# A minibinder against a bacterial hydrogenase maturation protease

Our starting design was an 80-residue minibinder that laid its first and third helices against a bacterial hydrogenase maturation protease. Every structure and change in binding here was computed, and none was measured.

Target: MKIYVFGNPLVPEDSLPLKYLSELERVFPDINFITVDPNENFPPQGEHNLIILDTVQGIEKPVLLNLSDFESHKKTPVSPHDYDLLFHLLLLKKLGKINTAKIIGIPQYNNESILKEVRQLIINLLRV

Starting design: ISEEVKDLLELLISLIDYYKKRSKKKKFFKKLKKRLIKAAKKAKTDEDYREVLLKYTRKMRRFVKENKYEENFYGDDDDN

Predicted complex (target, then binder):
Amino acid sequence: MKIYVFGNPLVPEDSLPLKYLSELERVFPDINFITVDPNENFPPQGEHNLIILDTVQGIEKPVLLNLSDFESHKKTPVSPHDYDLLFHLLLLKKLGKINTAKIIGIPQYNNESILKEVRQLIINLLRV
Amino acid sequence: ISEEVKDLLELLISLIDYYKKRSKKKKFFKKLKKRLIKAAKKAKTDEDYREVLLKYTRKMRRFVKENKYEENFYGDDDDN
Repeated sequence: MKIYVFGNPLVPEDSLPLKYLSELERVFPDINFITVDPNENFPPQGEHNLIILDTVQGIEKPVLLNLSDFESHKKTPVSPHDYDLLFHLLLLKKLGKINTAKIIGIPQYNNESILKEVRQLIINLLRV
Repeated sequence: ISEEVKDLLELLISLIDYYKKRSKKKKFFKKLKKRLIKAAKKAKTDEDYREVLLKYTRKMRRFVKENKYEENFYGDDDDN
């Protein structure tokens, strides 16, 4: 399993995925956590089914976002109007460049429960 | 040209305007939007239109990522 990790260590509001990375690697040694290079196109060539760890503005706790939910008129906690990665992934799917995408969304602030909730979301992905 | 791709154009414009409100470099986003609309008008198929949208989405996201340190793209909207 690969999880692409977004973040910028120089921007506090965008740093939590990177701060969690060493603990997540320790708990999930069989998961390949890949830090995304901001200077390279995303996704890498040949990657059609994506799992992403990213900061999402406007949420209060970690959430799993499925790209398919935005295509199916379901109510979602996050909109493409407010999250450019989600819009970008939607376009890639409509162009046939990817099949699926799941985003583990992290809020902009940290508290004692956030990392625990992120671990639980990952555990749930491993059972499917 | 279908309504689906026109709706996607409106969404991309909305994202460009979102970043423009939060950026010191408002002229970049104004030019990006003007060029996007001009390119979208020249598209003859839904596929060409989607490729235009992807091109300008990448341009927007690259600029935002390159300027994150100097900009407050995640901060509160102080005037709106």

The binder's leucines gathered around a greasy target helix bearing Phe87, Leu91 and Leu95. Nearby, binder Tyr19 and Arg61 held target Asp84, while the end of helix 3 and the following loop reached the target's loops.

## Trial 1: L15R and Y18S

Swapping in L15R and Y18S, both on helix 1, was predicted to weaken binding. Binder Arg15 formed a salt bridge with target Asp84 but gave up leucine's contact with Phe87. The short serine lost tyrosine's hydrogen bond to target Gln57. Binder Arg61 also lost its bridge to Asp84, so the arginines may have competed.

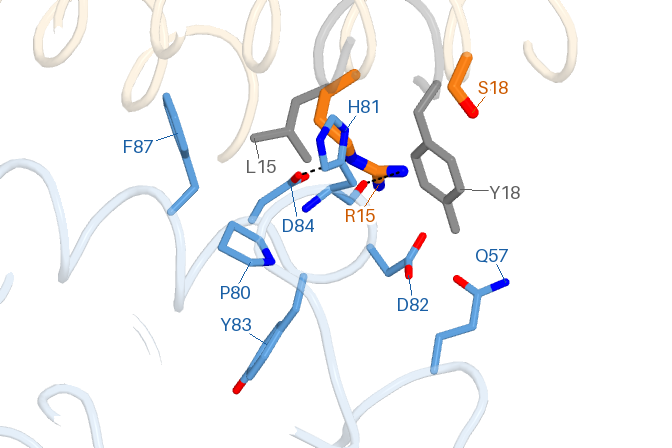
L15R and Y18S near target Gln57, Asp84 and Phe87, with old side chains gray, new ones orange and target residues blue. Dashes in these pictures mark polar contacts in a single prediction; the text follows the consensus of the predictions, so the two can differ.

## Trial 2: S14Y and L15Y

With S14Y and L15Y, predicted binding was greatly reduced. Binder Ser14 had only grazed target His81, while Leu15 had nestled against the target's His81, Asp84 and Phe87. The variant could not be placed reliably; perhaps two adjacent rings crowded this patch.

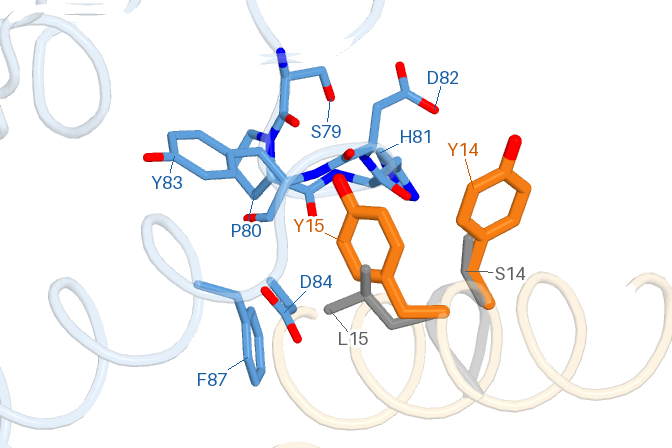
S14Y and L15Y, overlaid on the earlier pose, near target His81, Asp84 and Phe87.

## Trial 3: Y18E and R62E

Y18E with R62E made a far poorer predicted binder. The original side chains had hydrogen-bonded to target Gln57 and Asn41, respectively. No dependable pose emerged, but added negative charge may have suited this acidic part of the target badly.

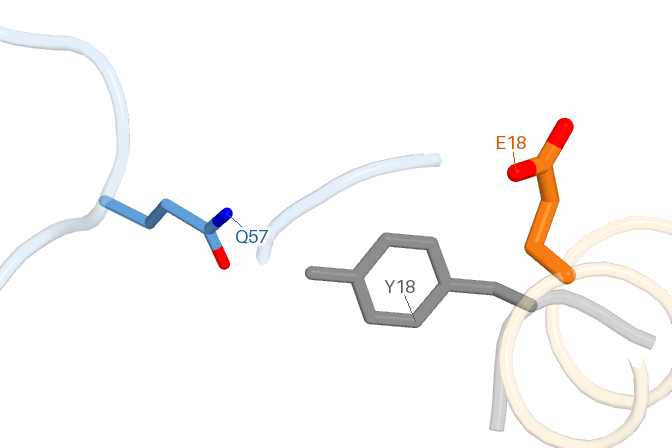
Y18E, overlaid on the earlier pose, beside target Gln57.

## Trial 4: Y19H and L53Y

The design carrying Y19H and L53Y was much less likely to bind, by the model. Binder Tyr19 had hydrogen-bonded to target Asp84, and Leu53 had rested against target Leu91. With the new pose uncertain, we can only suspect that histidine fell short or tyrosine was too bulky.

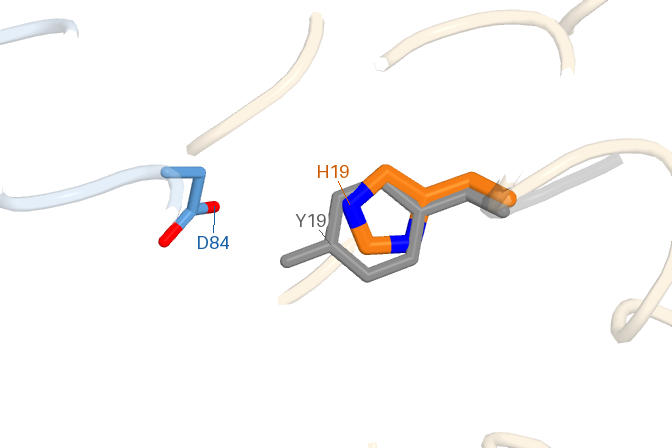
Y19H, overlaid on the earlier pose, beside target Asp84.

## Trial 5: L15Y and R58H

Pairing L15Y with R58H reduced predicted binding. Binder Tyr15 kept only target Phe87 among leucine's partners, while His58 met target Asn41 and His88, replacing a loosely engaged arginine. The binder shifted, breaking the links from its Glu4 and Arg50 to target Lys94 and its Tyr19 hydrogen bond to Asp84. Those losses probably outweighed the new contacts.

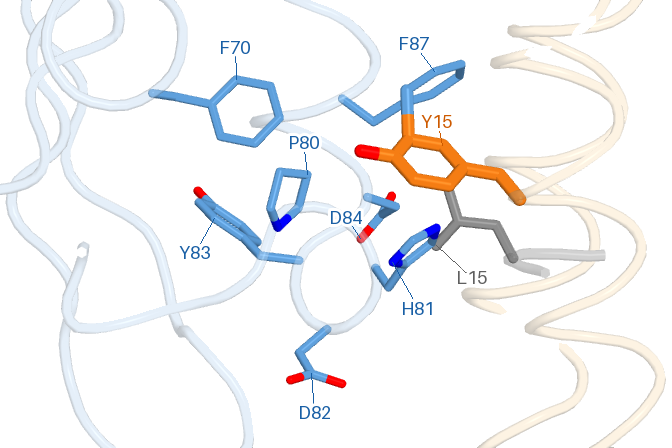
L15Y near target His81, Asp84 and Phe87.

## Trial 6: L53V and K65L

L53V and K65L, both on helix 3, were predicted to weaken binding sharply. Binder Leu53 had touched target Leu91, and Lys65 had lain against target Pro38. The shorter valine may have left a gap, though no reliable pose showed which swap mattered.

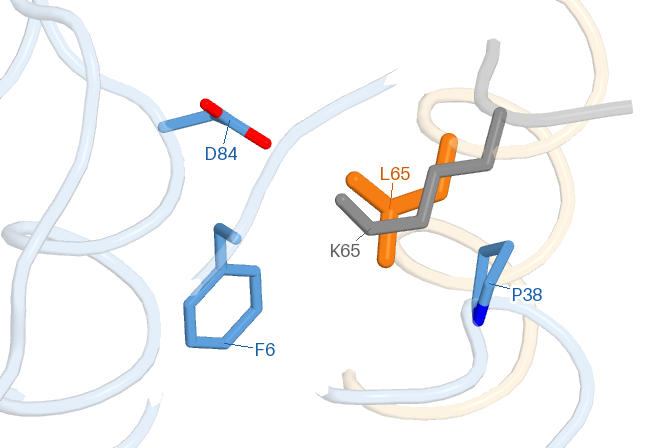
K65L near target Phe6, Pro38 and Asp84.

## Trial 7: L15F and K65F

L15F with K65F gave a poorer predicted binder. Rings replaced the leucine beside target Phe87 and the lysine beside target Pro38, and their placement was unresolved. Hydrophobic bulk at both sites was apparently not enough.

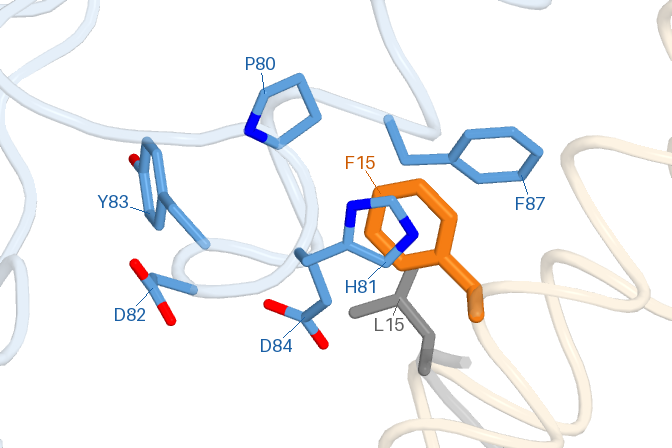
L15F near target His81, Asp84 and Phe87.

## Trial 8: L11M and S14A

After L11M and S14A, predicted binding was essentially unchanged. Binder Met11 kept leucine's contact with target Phe87 and also reached His81, which alanine, like serine, merely brushed. These mild swaps seemed tolerated but were not carried forward.

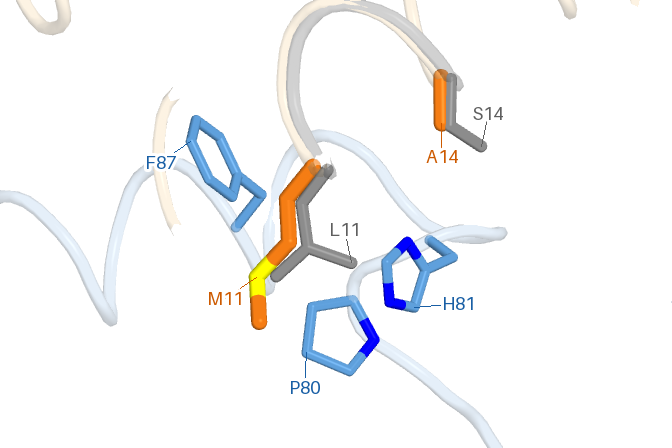
L11M and S14A near target Pro80, His81 and Phe87.

## Trial 9: L15A and E47D

Predicted binding fell steeply with L15A and E47D. Binder Glu47 had scarcely reached target Leu95, whereas Leu15 had filled the space beside target His81, Asp84 and Phe87. Trimming that leucine seemed the likelier cause, although the variant had no trustworthy pose.

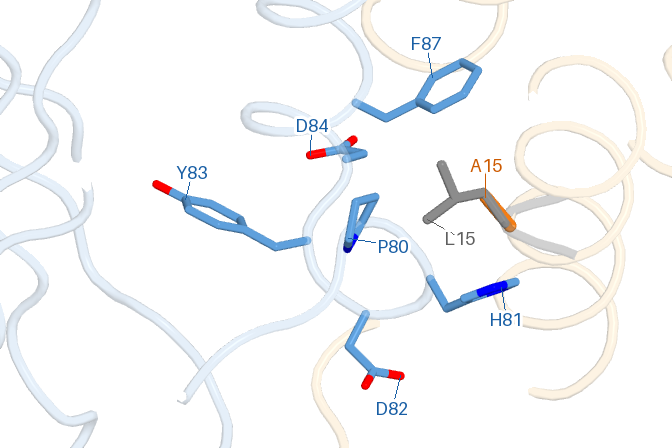
L15A, overlaid on the earlier pose, near target His81, Asp84 and Phe87.

## Trial 10: E51Y and Y74N

E51Y and Y74N left the design less likely to bind, by the model. Binder Glu51 had leaned on target Leu95, and Tyr74, in the binder's loop, on target Asp14. The new arrangement was too uncertain for contacts to explain the loss.

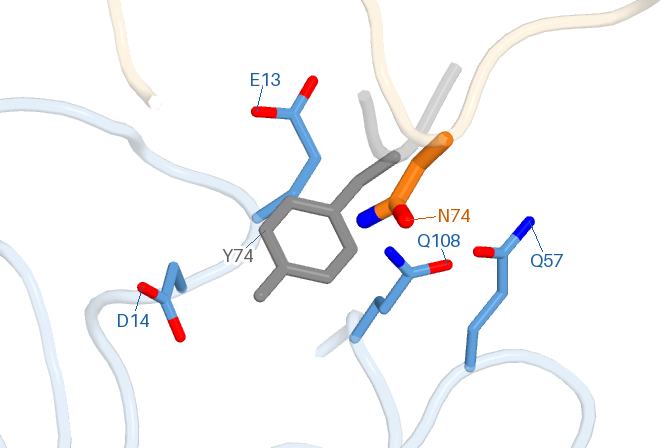
Y74N, overlaid on the earlier pose, near target Asp14, Gln57 and Gln108.

## Trial 11: L8Y and G75Q

Together, L8Y and G75Q were predicted to weaken binding. Binder Leu8 had fitted against target Phe87 and Lys94, while Gly75 had skimmed target Gln57. Without a settled pose, crowding on helix 1 and lost loop flexibility both remained possible.

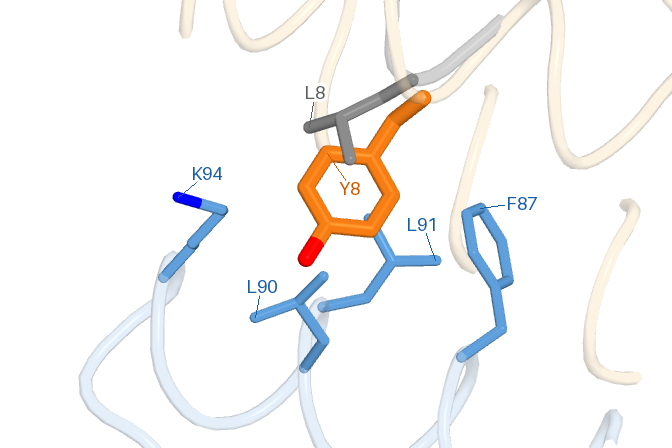
L8Y, overlaid on the earlier pose, near target Phe87 and Lys94.

## Trial 12: R62Q and Y74T

R62Q with Y74T produced a much poorer predicted binder, so the start remained the running best. Binder Arg62 had hydrogen-bonded to target Asn41, and Tyr74 had touched target Asp14. The shorter replacements may have lacked reach, but their positions were uncertain.

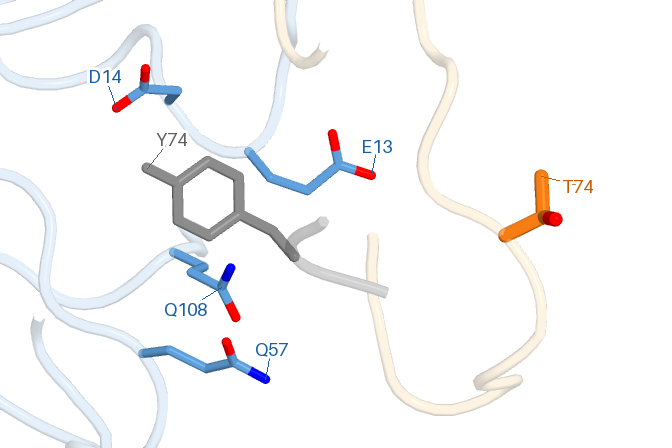
Y74T, overlaid on the earlier pose, near target Asp14, Gln57 and Gln108.

## Trial 13: R50L and K65Y

R50L and K65Y, both on helix 3, were predicted to strengthen binding greatly, and this became the running best. Binder Leu50 kept arginine's contacts with target Lys94 and Leu95, without putting a positive charge beside that lysine. Binder Tyr65 retained target Pro38, added contact with Asn8 and hydrogen-bonded to the backbone of Gly7, while its own backbone bonded to Asn8.

Elsewhere, binder Glu51 gained a salt bridge to target Lys97, Tyr18 met target His81, and Leu54 met target Leu91. Tyrosine's hydroxyl may have supplied what leucine and phenylalanine lacked at position 65, but each came with another swap, so the credit could not be divided.

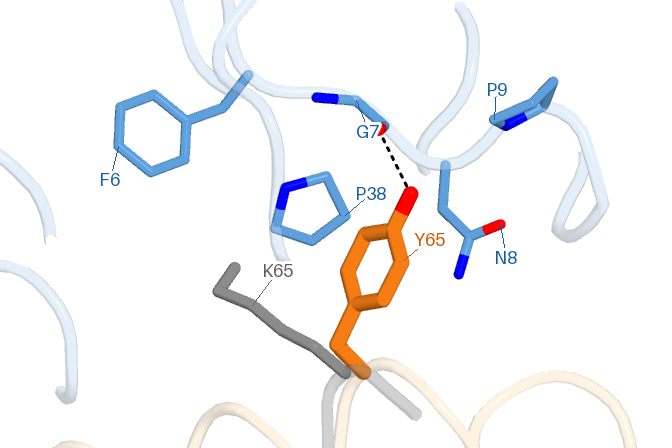
K65Y near target Gly7, Asn8 and Pro38.

## Trial 14: L12Y and R61D

Against the new running best, L12Y and R61D greatly reduced predicted binding. Binder Tyr12 preserved leucine's contact with target Phe87. Binder Arg61, however, had bridged to target Asp84, touched Leu85 and hydrogen-bonded to His88. Aspartate lost all this and set a negative charge beside Asp84, which probably did most of the harm.

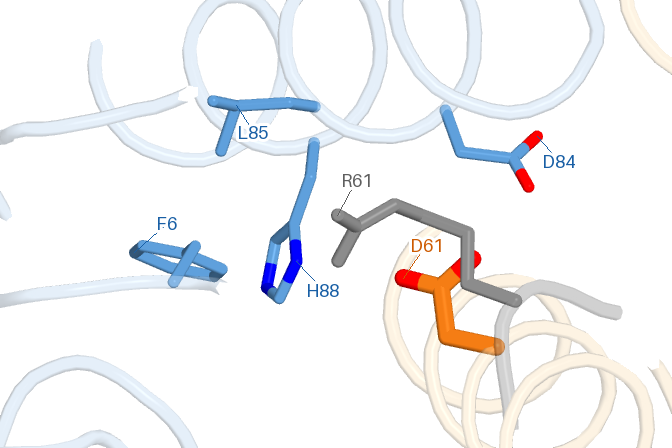
R61D near target Asp84, Leu85 and His88.

## Trial 15: R58H and R62Y

R58H with R62Y made a poorer predicted binder. In the running best, Arg58 lay against target Asn41 and hydrogen-bonded to the backbone of Phe42; histidine hardly reached that loop. Binder Tyr62 met target Asn39, which arginine had only grazed, but Arg61 lost its hydrogen bond to target His88. The new packing apparently could not repay the lost bonds.

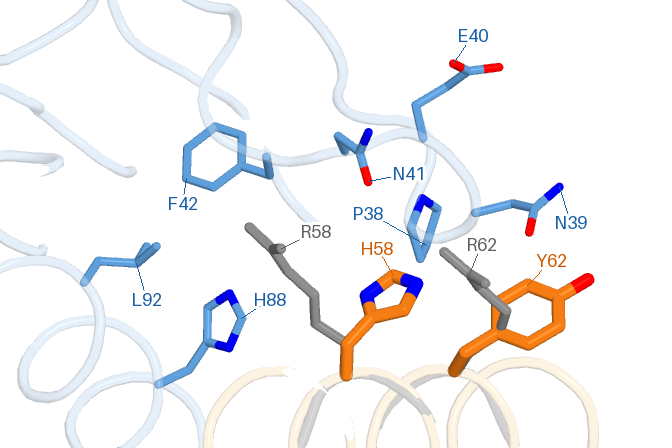
R58H and R62Y near target Asn39, Asn41, Phe42 and His88.

## Trial 16: L11K and Y74Q

With L11K and Y74Q, predicted binding was improved, and both swaps were kept. Binder Lys11 still touched target Phe87, presumably through its hydrocarbon stem. Binder Gln74 kept the contact with target Gln57 that tyrosine made in the running best, and added a hydrogen bond to Gln108. Glutamine may have reached farther than asparagine or threonine could, though those were tried in a different background and none was tested alone.

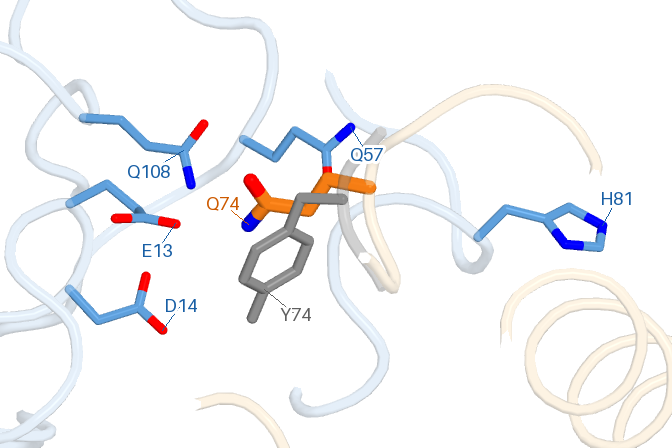
Y74Q near target Gln57 and Gln108.

## The design with L11K, R50L, K65Y and Y74Q

The best design overall carried these four swaps. It was a far better predicted binder than the start, with a confidently modelled interface.

Final design: ISEEVKDLLEKLISLIDYYKKRSKKKKFFKKLKKRLIKAAKKAKTDEDYLEVLLKYTRKMRRFVYENKYEENFQGDDDDN

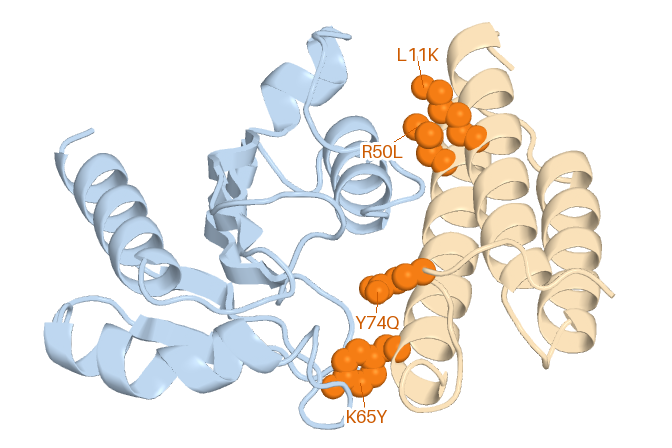
The final complex, with the target pale blue, the binder pale orange and the swapped side chains as orange spheres.

So what did this target want? The predictions favored binder leucines at 8, 12, 15, 50, 53 and 54 along the target helix from Asp84 to Leu95. Around them, they favored precise polar partners: Tyr19 and Arg61 for target Asp84, glutamates at 4 and 51 for target Lys94 and Lys97, and Lys68 for target Asp14. Toward the target's loops, they preferred long hydrogen-bonding side chains, namely binder Arg58, Tyr65 and Gln74.

Because swaps came in pairs, the warnings remained inferences. Still, the predictions argued against replacing binder Leu15 with something tiny, charged or aromatic, against resizing Leu53, and against placing an acid opposite target Asp84.